The target is the ATP synthase epsilon chain from Bacteroidales: MLQLVIVSPSGVVSRTAVEKVSFPGEMGAFTVLQGHAPLVSGLVRGEIVYAADGREERVGIVGGFVKVCRDEVEACVEIDAAKN

The starting binder is a 118-residue nanobody: QVQLQESGGGLVQAGGSLRLSCAASGYSISTFTMGWYRQAPGKEREFVAAISSDGATFYADSVKGRFTISRDNAKNTVYLQMNSLKPEDTAVYYCAAIDLGGRARWYWGQGTQVTVSS

In silico complex, binder last:
């Protein structure tokens, strides 16, 4: 399981274990799975998508960045208020 | 609680350079992700650059190759070196400190004005 943390200026958006998470990367959308190589990426406007408790969760963001290392996924984002 | 104070802004001709500083107090920034954001009049605030506690750097496409973020944990300060400045870089620049531990804490500075004349 990946350990996902998504934070915004207003607080923690998500802190949960997931099997995968997708990000709107500056080079295109990408998905992180368990065992993913270390990655740093900027994020553009779009949605972060992951499954939690059997439900797909979508987080609308204006932008941000993400760091992936050793199945830890840490995203710092600004929330798109129009989509949340 | 960390307090952030930006400095180094000002008026500069296109093609010129400025170095912004963000001095932090209240807490050590050594475990924080530090960042720079900017907001031009009539526009949404946008990401510029960030540096993680372990030194990984992130840049917006619009500033890659021109701006460099760095940190000096001994001085509790983060820097933004801005080279090859363009009129579209004109904005108020904000320092941000982001604690990814327990309760997420995201702190903003007061901002410093950067104006790039053509």
């Amino acid at each position: 399981m990946l350990q996902l943390v998504i934070v915004s200026p207003s607080g923690v958006v998500s802190r949960t274990a997931v099997e995968k998470v997708s990000f709107p990367g500056e080079m295109g959308a990408f998905t992180v799975l368990q065992g993913h190589a270390p990655l740093v990426s900027g994020l553009v406007r779009g949605e972060i998508v992951y499954a939690a408790d059997g439900r797909e969760e979508r987080v609308g963001i204006v932008g941000g960045f993400v760091k992936v290392c050793r199945d830890e996924v840490e995203a710092c984002v600004e929330i798109d208020a129009a989509k949340n | 609680q960390v307090q952030l104070q930006e400095s180094g802004g000002g008026l500069v001709q296109a093609g010129g350079s400025l170095r912004l500083s963000c001095a932090a107090s209240g807490y050590s920034i050594s475990t924080f992700t530090m960042g720079w954001y900017r907001q031009a009049p009539g526009k949404e605030r946008e990401f510029v650059a960030a540096i993680s506690s372990d030194g990984a750097t992130f840049y917006a496409d619009s500033v890659k190759g021109r701006f460099t973020i760095s940190r000096d944990n001994a001085k509790n300060t983060v820097y933004l070196q801005m080279n090859s400045l363009k009129p579209e870089d004109t904005a108020v620049y904000y320092c941000a400190a982001i604690d990814l531990g327990g309760r997420a804490r995201w702190y903003w500075g007061q901002g410093t004005q950067v104006t790039v004349s053509s």

The site lies mostly on strands, where target Val5, Val7, Val40, Phe65 and Cys76 offer nonpolar surface alongside charged Arg15, Lys67 and Glu74. A loop adds Pro9. At the start, the binder's CDR2 loop meets target Phe65 and Lys67, while CDR3 lies against Val7 and Cys76. Numbering runs sequentially along each chain and follows no antibody scheme. Nothing here is assayed: all structures and effects on binding are model predictions.

## Design 1

Variant p.Ala56Asp with p.Gly102Glu has a predicted affinity similar to that of the starting binder. In CDR2, Asp56 replaces a glancing contact at target Val40 with a salt bridge to Lys67. In CDR3, positions 100 and 102 lose their backbone hydrogen bonds to target Arg15. Gain and loss may cancel, and neither mutation is kept.

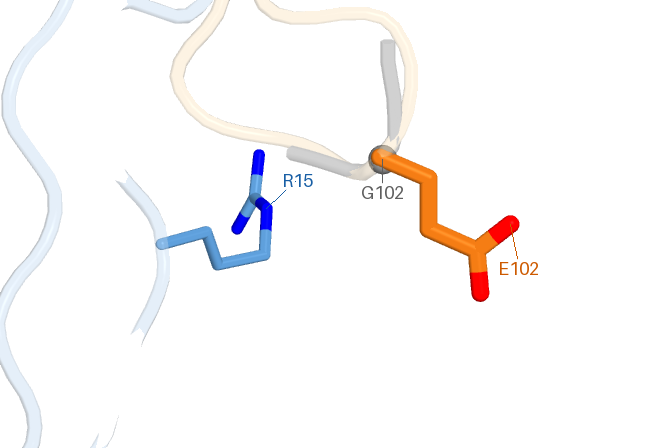
The p.Gly102Glu mutation beside target Arg15, with the old side chain gray, the new one orange and the target blue. Throughout, dashed lines are the polar contacts of just the one model drawn; only those that persist from model to model count as bonds in the text.

## Design 2

The variant with p.Ser52Trp and p.Ala104Pro is predicted to engage the target far more strongly than the starting binder does. Ser52 in CDR2 hardly reaches target Lys67, whereas the large indole of Trp52 lies against Val40, Phe65 and Lys67 and hydrogen-bonds to Glu74. In CDR3, Pro104 keeps target Val7 and exchanges Val12 for Val5 and Val13. Either mutation could help by burying nonpolar surface, and this design becomes the current lead.

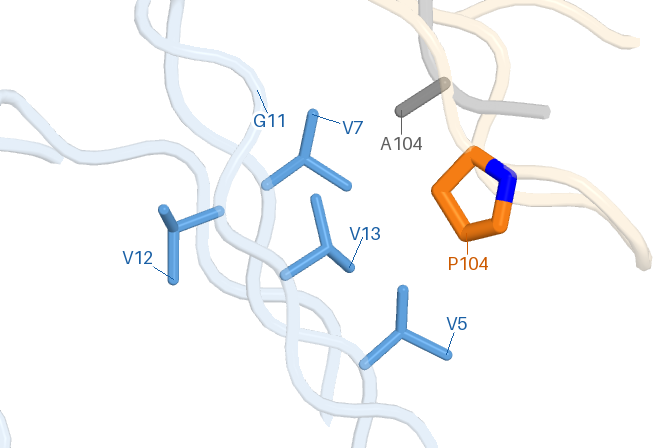
The p.Ala104Pro mutation with target Val5, Val7, Val12 and Val13.

## Design 3

I'd call p.Gly102Glu with p.Trp106Leu a heavy loser for predicted binding. Trp106 in CDR3 spans target Val7, Ser8, Pro9 and Cys76, but the smaller leucine retains only Pro9. Binder Leu100 and Pro104 also lose packing, while Glu102 keeps the backbone bond to target Arg15. Thinner nonpolar coverage is the likely cost, and the lead stands.

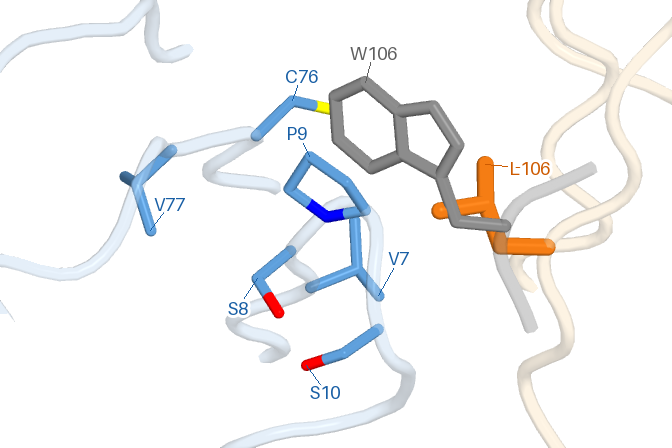
The p.Trp106Leu mutation with target Val7, Ser8, Pro9 and Cys76.

## Design 4

Variant p.Gly102Pro with p.Trp106Arg has far lower predicted affinity than the current lead. Proline constrains a backbone that bonds to target Arg15, and arginine puts charge where tryptophan covers nonpolar surface. The complex cannot be modelled reliably, so these explanations remain conjecture.

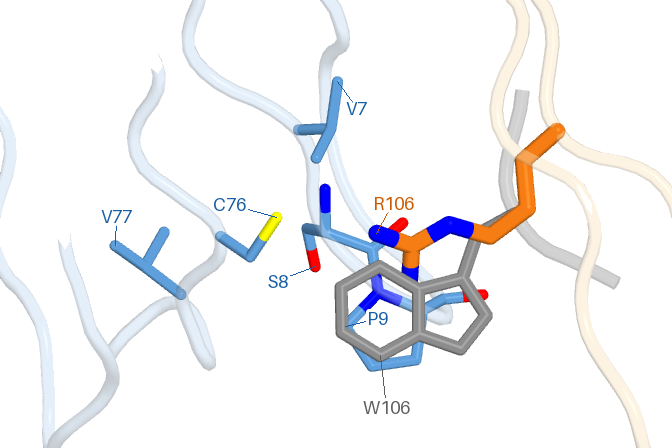
The p.Trp106Arg mutation with target Val7, Pro9 and Cys76.

## Design 5

The variant with p.Ala50Glu and p.Gly102Arg is expected to engage the target far less strongly than the current lead. In the lead, Ala50 of CDR2 rests on target Phe65, plausibly a poor neighbour for a carboxylate, and Gly102 bonds to target Arg15. The variant's placement is too uncertain to reveal new contacts.

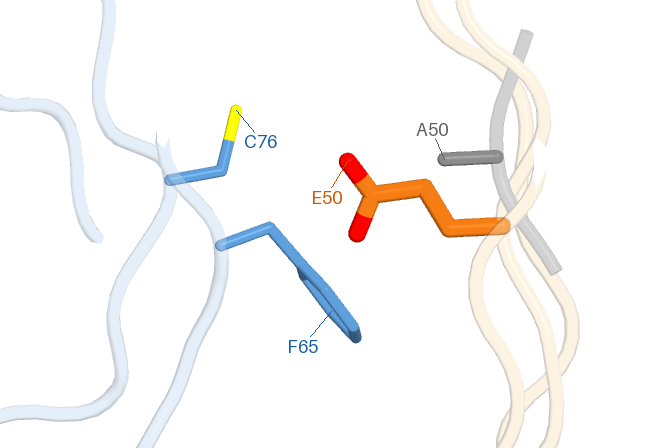
The p.Ala50Glu mutation with target Phe65 and Cys76.

## Design 6

I'd call p.Trp52Ser, p.Ala56Gly and p.Pro104Ala together a predicted loser by a wide margin. They undo Design 2 and remove the methyl group that Ala56 sets against target Lys67. Lost packing is a reasonable guess, though no dependable structure emerges to support it.

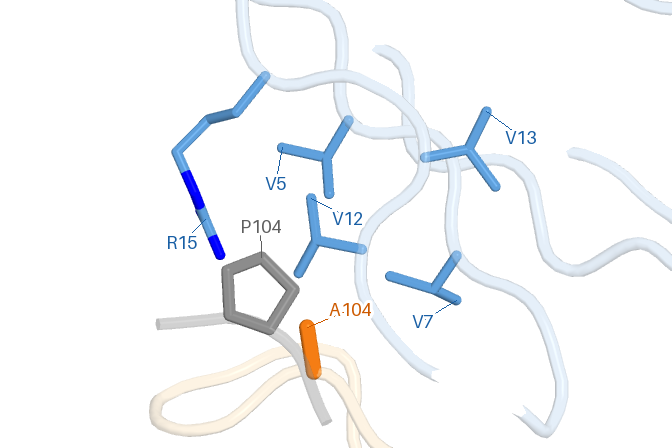
The p.Pro104Ala mutation with target Val5, Val7 and Val13.

## Design 7

Variant p.Leu100Phe with p.Gly102Glu and p.Trp106Leu has higher predicted affinity than the current lead. In CDR3, Phe100 keeps target Val7 and Glu74, gives up Cys76, and gains Val5, Ala75 and a backbone bond to Arg15. Glu102 only brushes target Arg15, and Leu106 covers just Val7 and Pro9.

Only Phe100 separates this design from Design 3, so in this background it turns a large predicted loss into a gain, perhaps because its ring reaches further across the strands. All three mutations carry forward.

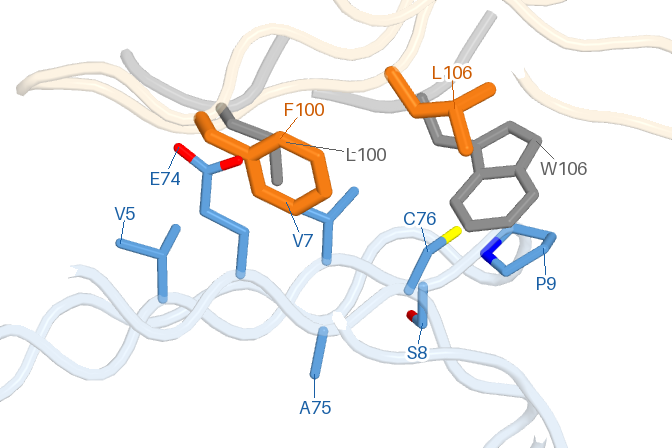
The p.Leu100Phe and p.Trp106Leu mutations with target Val5, Val7, Pro9, Glu74 and Ala75.

## Design 8

The variant with p.Ala56Gly and p.Leu106Glu is modelled as engaging the target far less strongly than the current lead. Gly56 loses target Lys67, and Glu106 merely grazes the region where leucine rests on target Val7 and Pro9. A carboxylate probably suits that patch poorly, although the paired mutations prevent assigning blame.

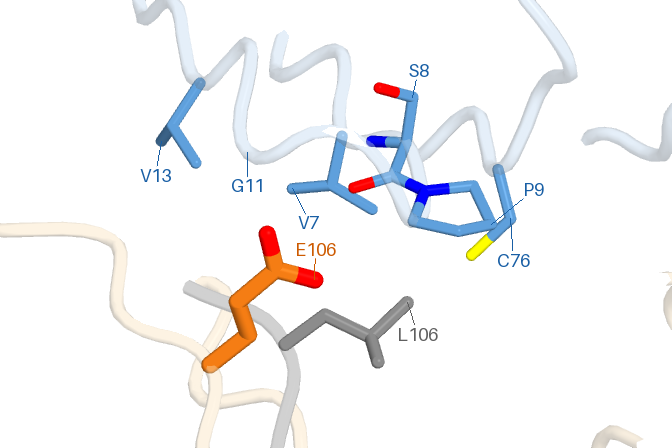
The p.Leu106Glu mutation with target Val7, Ser8, Pro9 and Val13.

## Design 9

I'd call p.Trp52Leu with p.Phe100Trp neutral for predicted binding. Leu52 still covers target Val40, Phe65 and Lys67 but cannot hydrogen-bond to Glu74. Trp100 keeps phenylalanine's packing partners while losing its backbone bond to target Arg15. With other contacts shifting too, preserved packing may matter more than these particular bonds. The lead is unchanged.

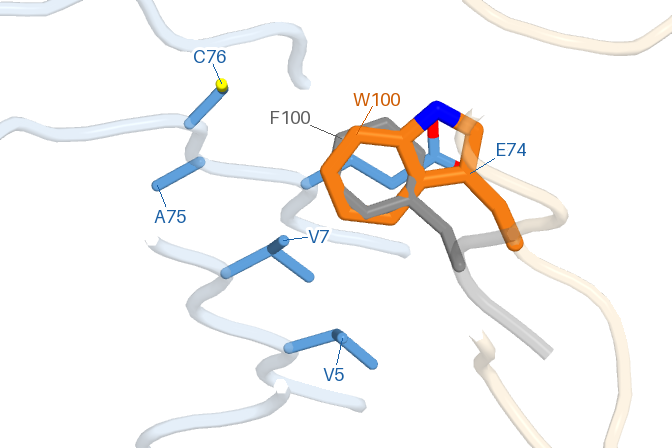
The p.Phe100Trp mutation with target Val5, Val7, Glu74 and Ala75.

## Design 10

Variant p.Asp99Asn with p.Leu106Tyr has higher predicted affinity than the current lead. Tyr106 restores an aromatic ring, adding target Ser8 and Cys76 to Val7 and Pro9. Position 99 in CDR3 only skims target Val7 before and after. The contacts point to tyrosine, but removing a negative charge may also contribute. Both mutations join the lead.

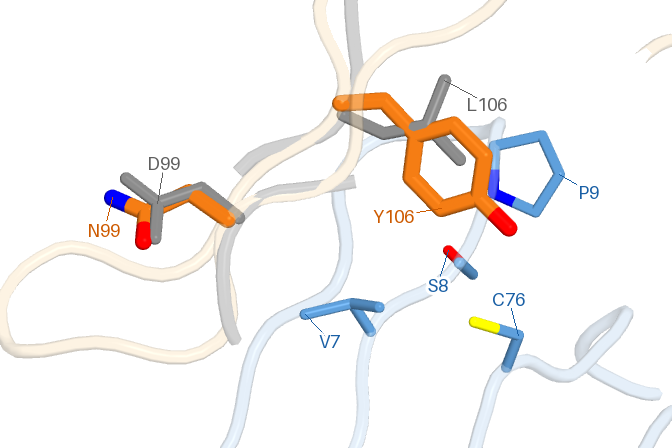
The p.Leu106Tyr and p.Asp99Asn mutations with target Val7, Ser8, Pro9 and Cys76.

## Design 11

The variant with p.Phe58Met and p.Pro104Trp is predicted to bind far more weakly than the current lead. In CDR2, Met58 keeps target Val40, Ser41 and Gly42 but loses Phe65. Bulky Trp104 abandons target Val5, Val13 and Arg15 for Val7, Gly11 and Val12. Losing an aromatic pairing or proline's compact fit could each be costly.

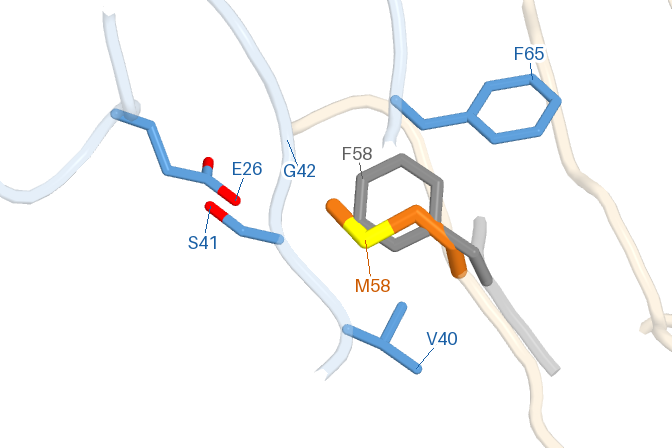
The p.Phe58Met mutation with target Val40, Ser41, Gly42 and Phe65.

## Design 12

I'd call p.Trp52Tyr with p.Phe100Leu a big loser for computed binding. Tyr52 loses target Val40 and now bonds to the backbone of Glu74, while Leu100 no longer reaches target Val5. The neutral Design 9 retains both valines, which suggests that covering them matters.

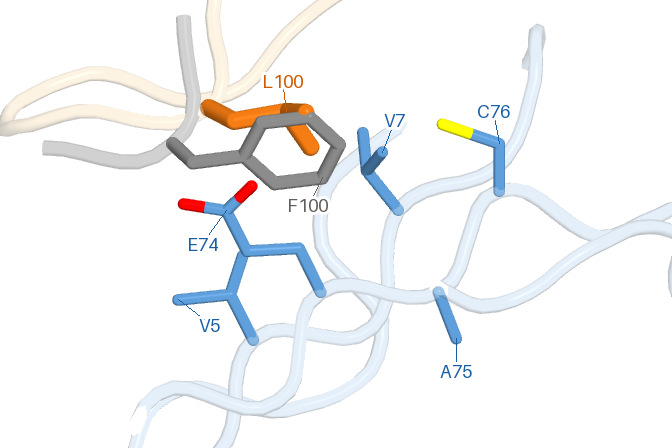
The p.Phe100Leu mutation with target Val5, Val7, Glu74 and Cys76.

## Design 13

Variant p.Asp54Ser with p.Gly101Asn has lower predicted affinity than the current lead. Uncharged Ser54 forfeits the CDR2 salt bridge to target Lys67. In CDR3, Asn101 loses the backbone bond to target Arg15, though Glu102 picks one up. That compensation makes the salt bridge the likelier cause, without proving it.

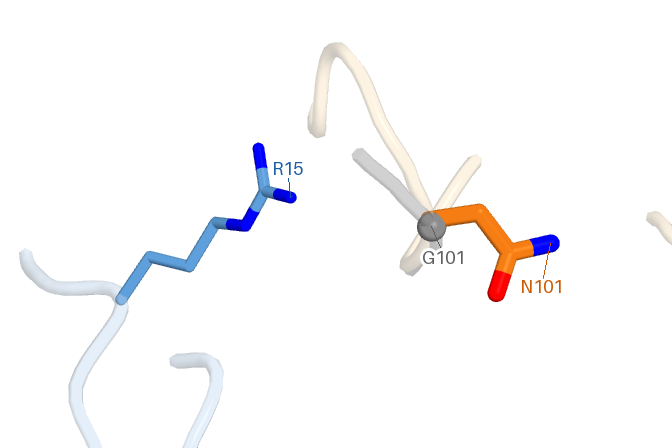
The p.Gly101Asn mutation beside target Arg15.

## Design 14

The variant with p.Asp54Glu and p.Pro104Asn is expected to engage the target far less strongly than the current lead. The binder docks differently: Glu54 meets target Pro9 in place of Lys67, and Asn104 leaves proline's site to hydrogen-bond with target Glu26 and the Leu43 backbone. After such a rearrangement, local contacts cannot identify the cause.

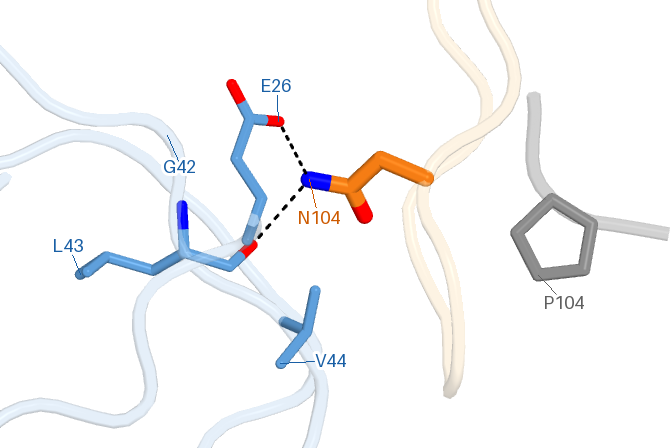
The p.Pro104Asn mutation with target Glu26 and Leu43, the old binder superimposed on the new pose.

## Design 15

I'd call p.Asp54Arg with p.Tyr106Phe a heavy loser for predicted binding. Reversing the charge at position 54 removes the salt bridge to target Lys67 and puts a positive group near target Arg70. Phe106 keeps tyrosine's packing partners, so electrostatics is the more plausible explanation.

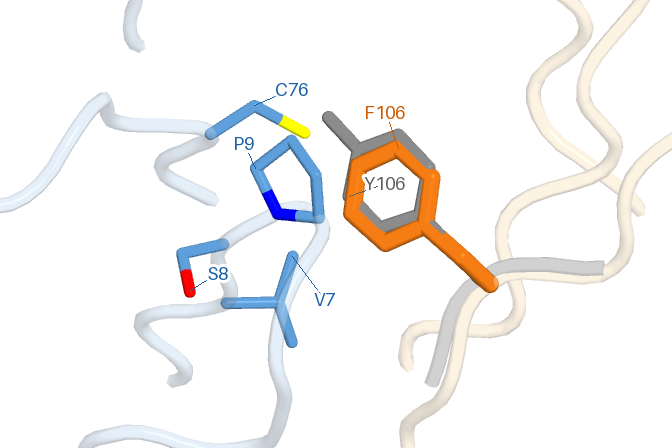
The p.Tyr106Phe mutation with target Val7, Ser8, Pro9 and Cys76.

## Design 16

Variant p.Ala56Gly with p.Pro104Met and p.Tyr106Phe has lower predicted affinity than the current lead. Met104 keeps proline's partners and adds target Val7 and Ser14. However, Gly56 loses target Lys67, Phe106 loses target Val7, and Trp52 no longer bonds to target Glu74. Wider contact at one position does not guarantee a better interface.

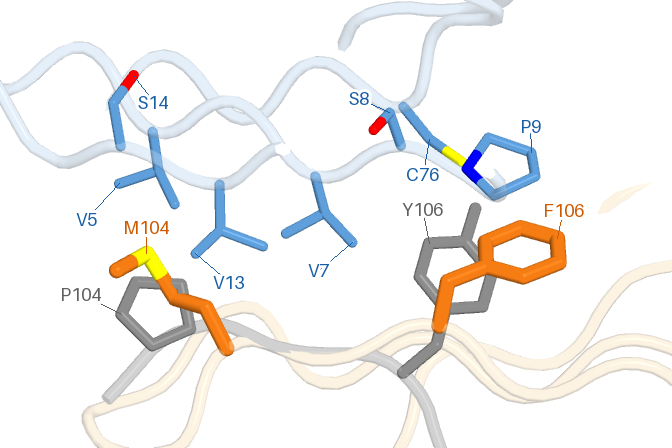
The p.Pro104Met and p.Tyr106Phe mutations with target Val5, Val7, Pro9, Val13 and Cys76.

## What the target wants

The best overall is Design 10, predicted to bind far better than the start. It carries p.Ser52Trp, p.Asp99Asn, p.Leu100Phe, p.Gly102Glu, p.Ala104Pro and p.Trp106Tyr, and its interface is modelled with confidence.

Its sequence is: QVQLQESGGGLVQAGGSLRLSCAASGYSISTFTMGWYRQAPGKEREFVAAIWSDGATFYADSVKGRFTISRDNAKNTVYLQMNSLKPEDTAVYYCAAINFGERPRYYWGQGTQVTVSS

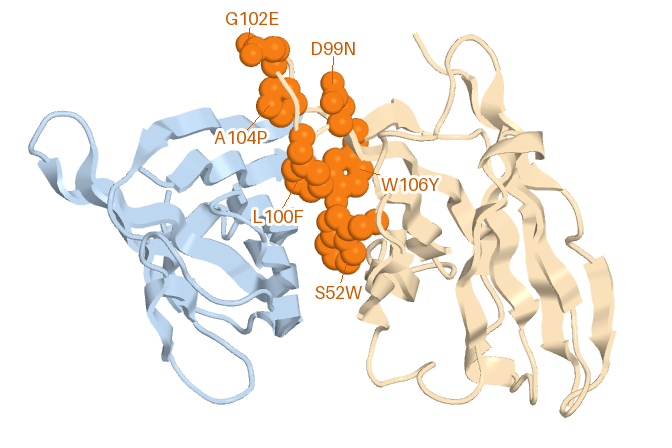
The final complex, with the target pale blue, the binder pale orange and side chains that differ from the start as orange spheres.

The predictions favor broad coverage of two largely nonpolar patches. Around target Val40 and Phe65, they favor a sizeable hydrophobic residue at binder position 52 (tryptophan, or leucine when paired with Trp100), supported by aromatic Phe58 and small Ala50. Nearby, binder Asp54 pairs with target Lys67, and Ala56 rests against that lysine.

Around target Val5, Val7, Pro9 and Cys76, they favor aromatic rings at binder positions 100 and 106 and a compact proline at 104. Leu106 is tolerated alongside an aromatic residue at 100. Binder Gly101 supplies a backbone bond to target Arg15, while Asn99 and Glu102 have no demonstrated benefit of their own.

The predictions discourage charge at binder positions 50 and 106, replacing Asp54 or Pro104, and trimming Ala56 to glycine. Because these mutations all occur in combinations, each warning is an inference.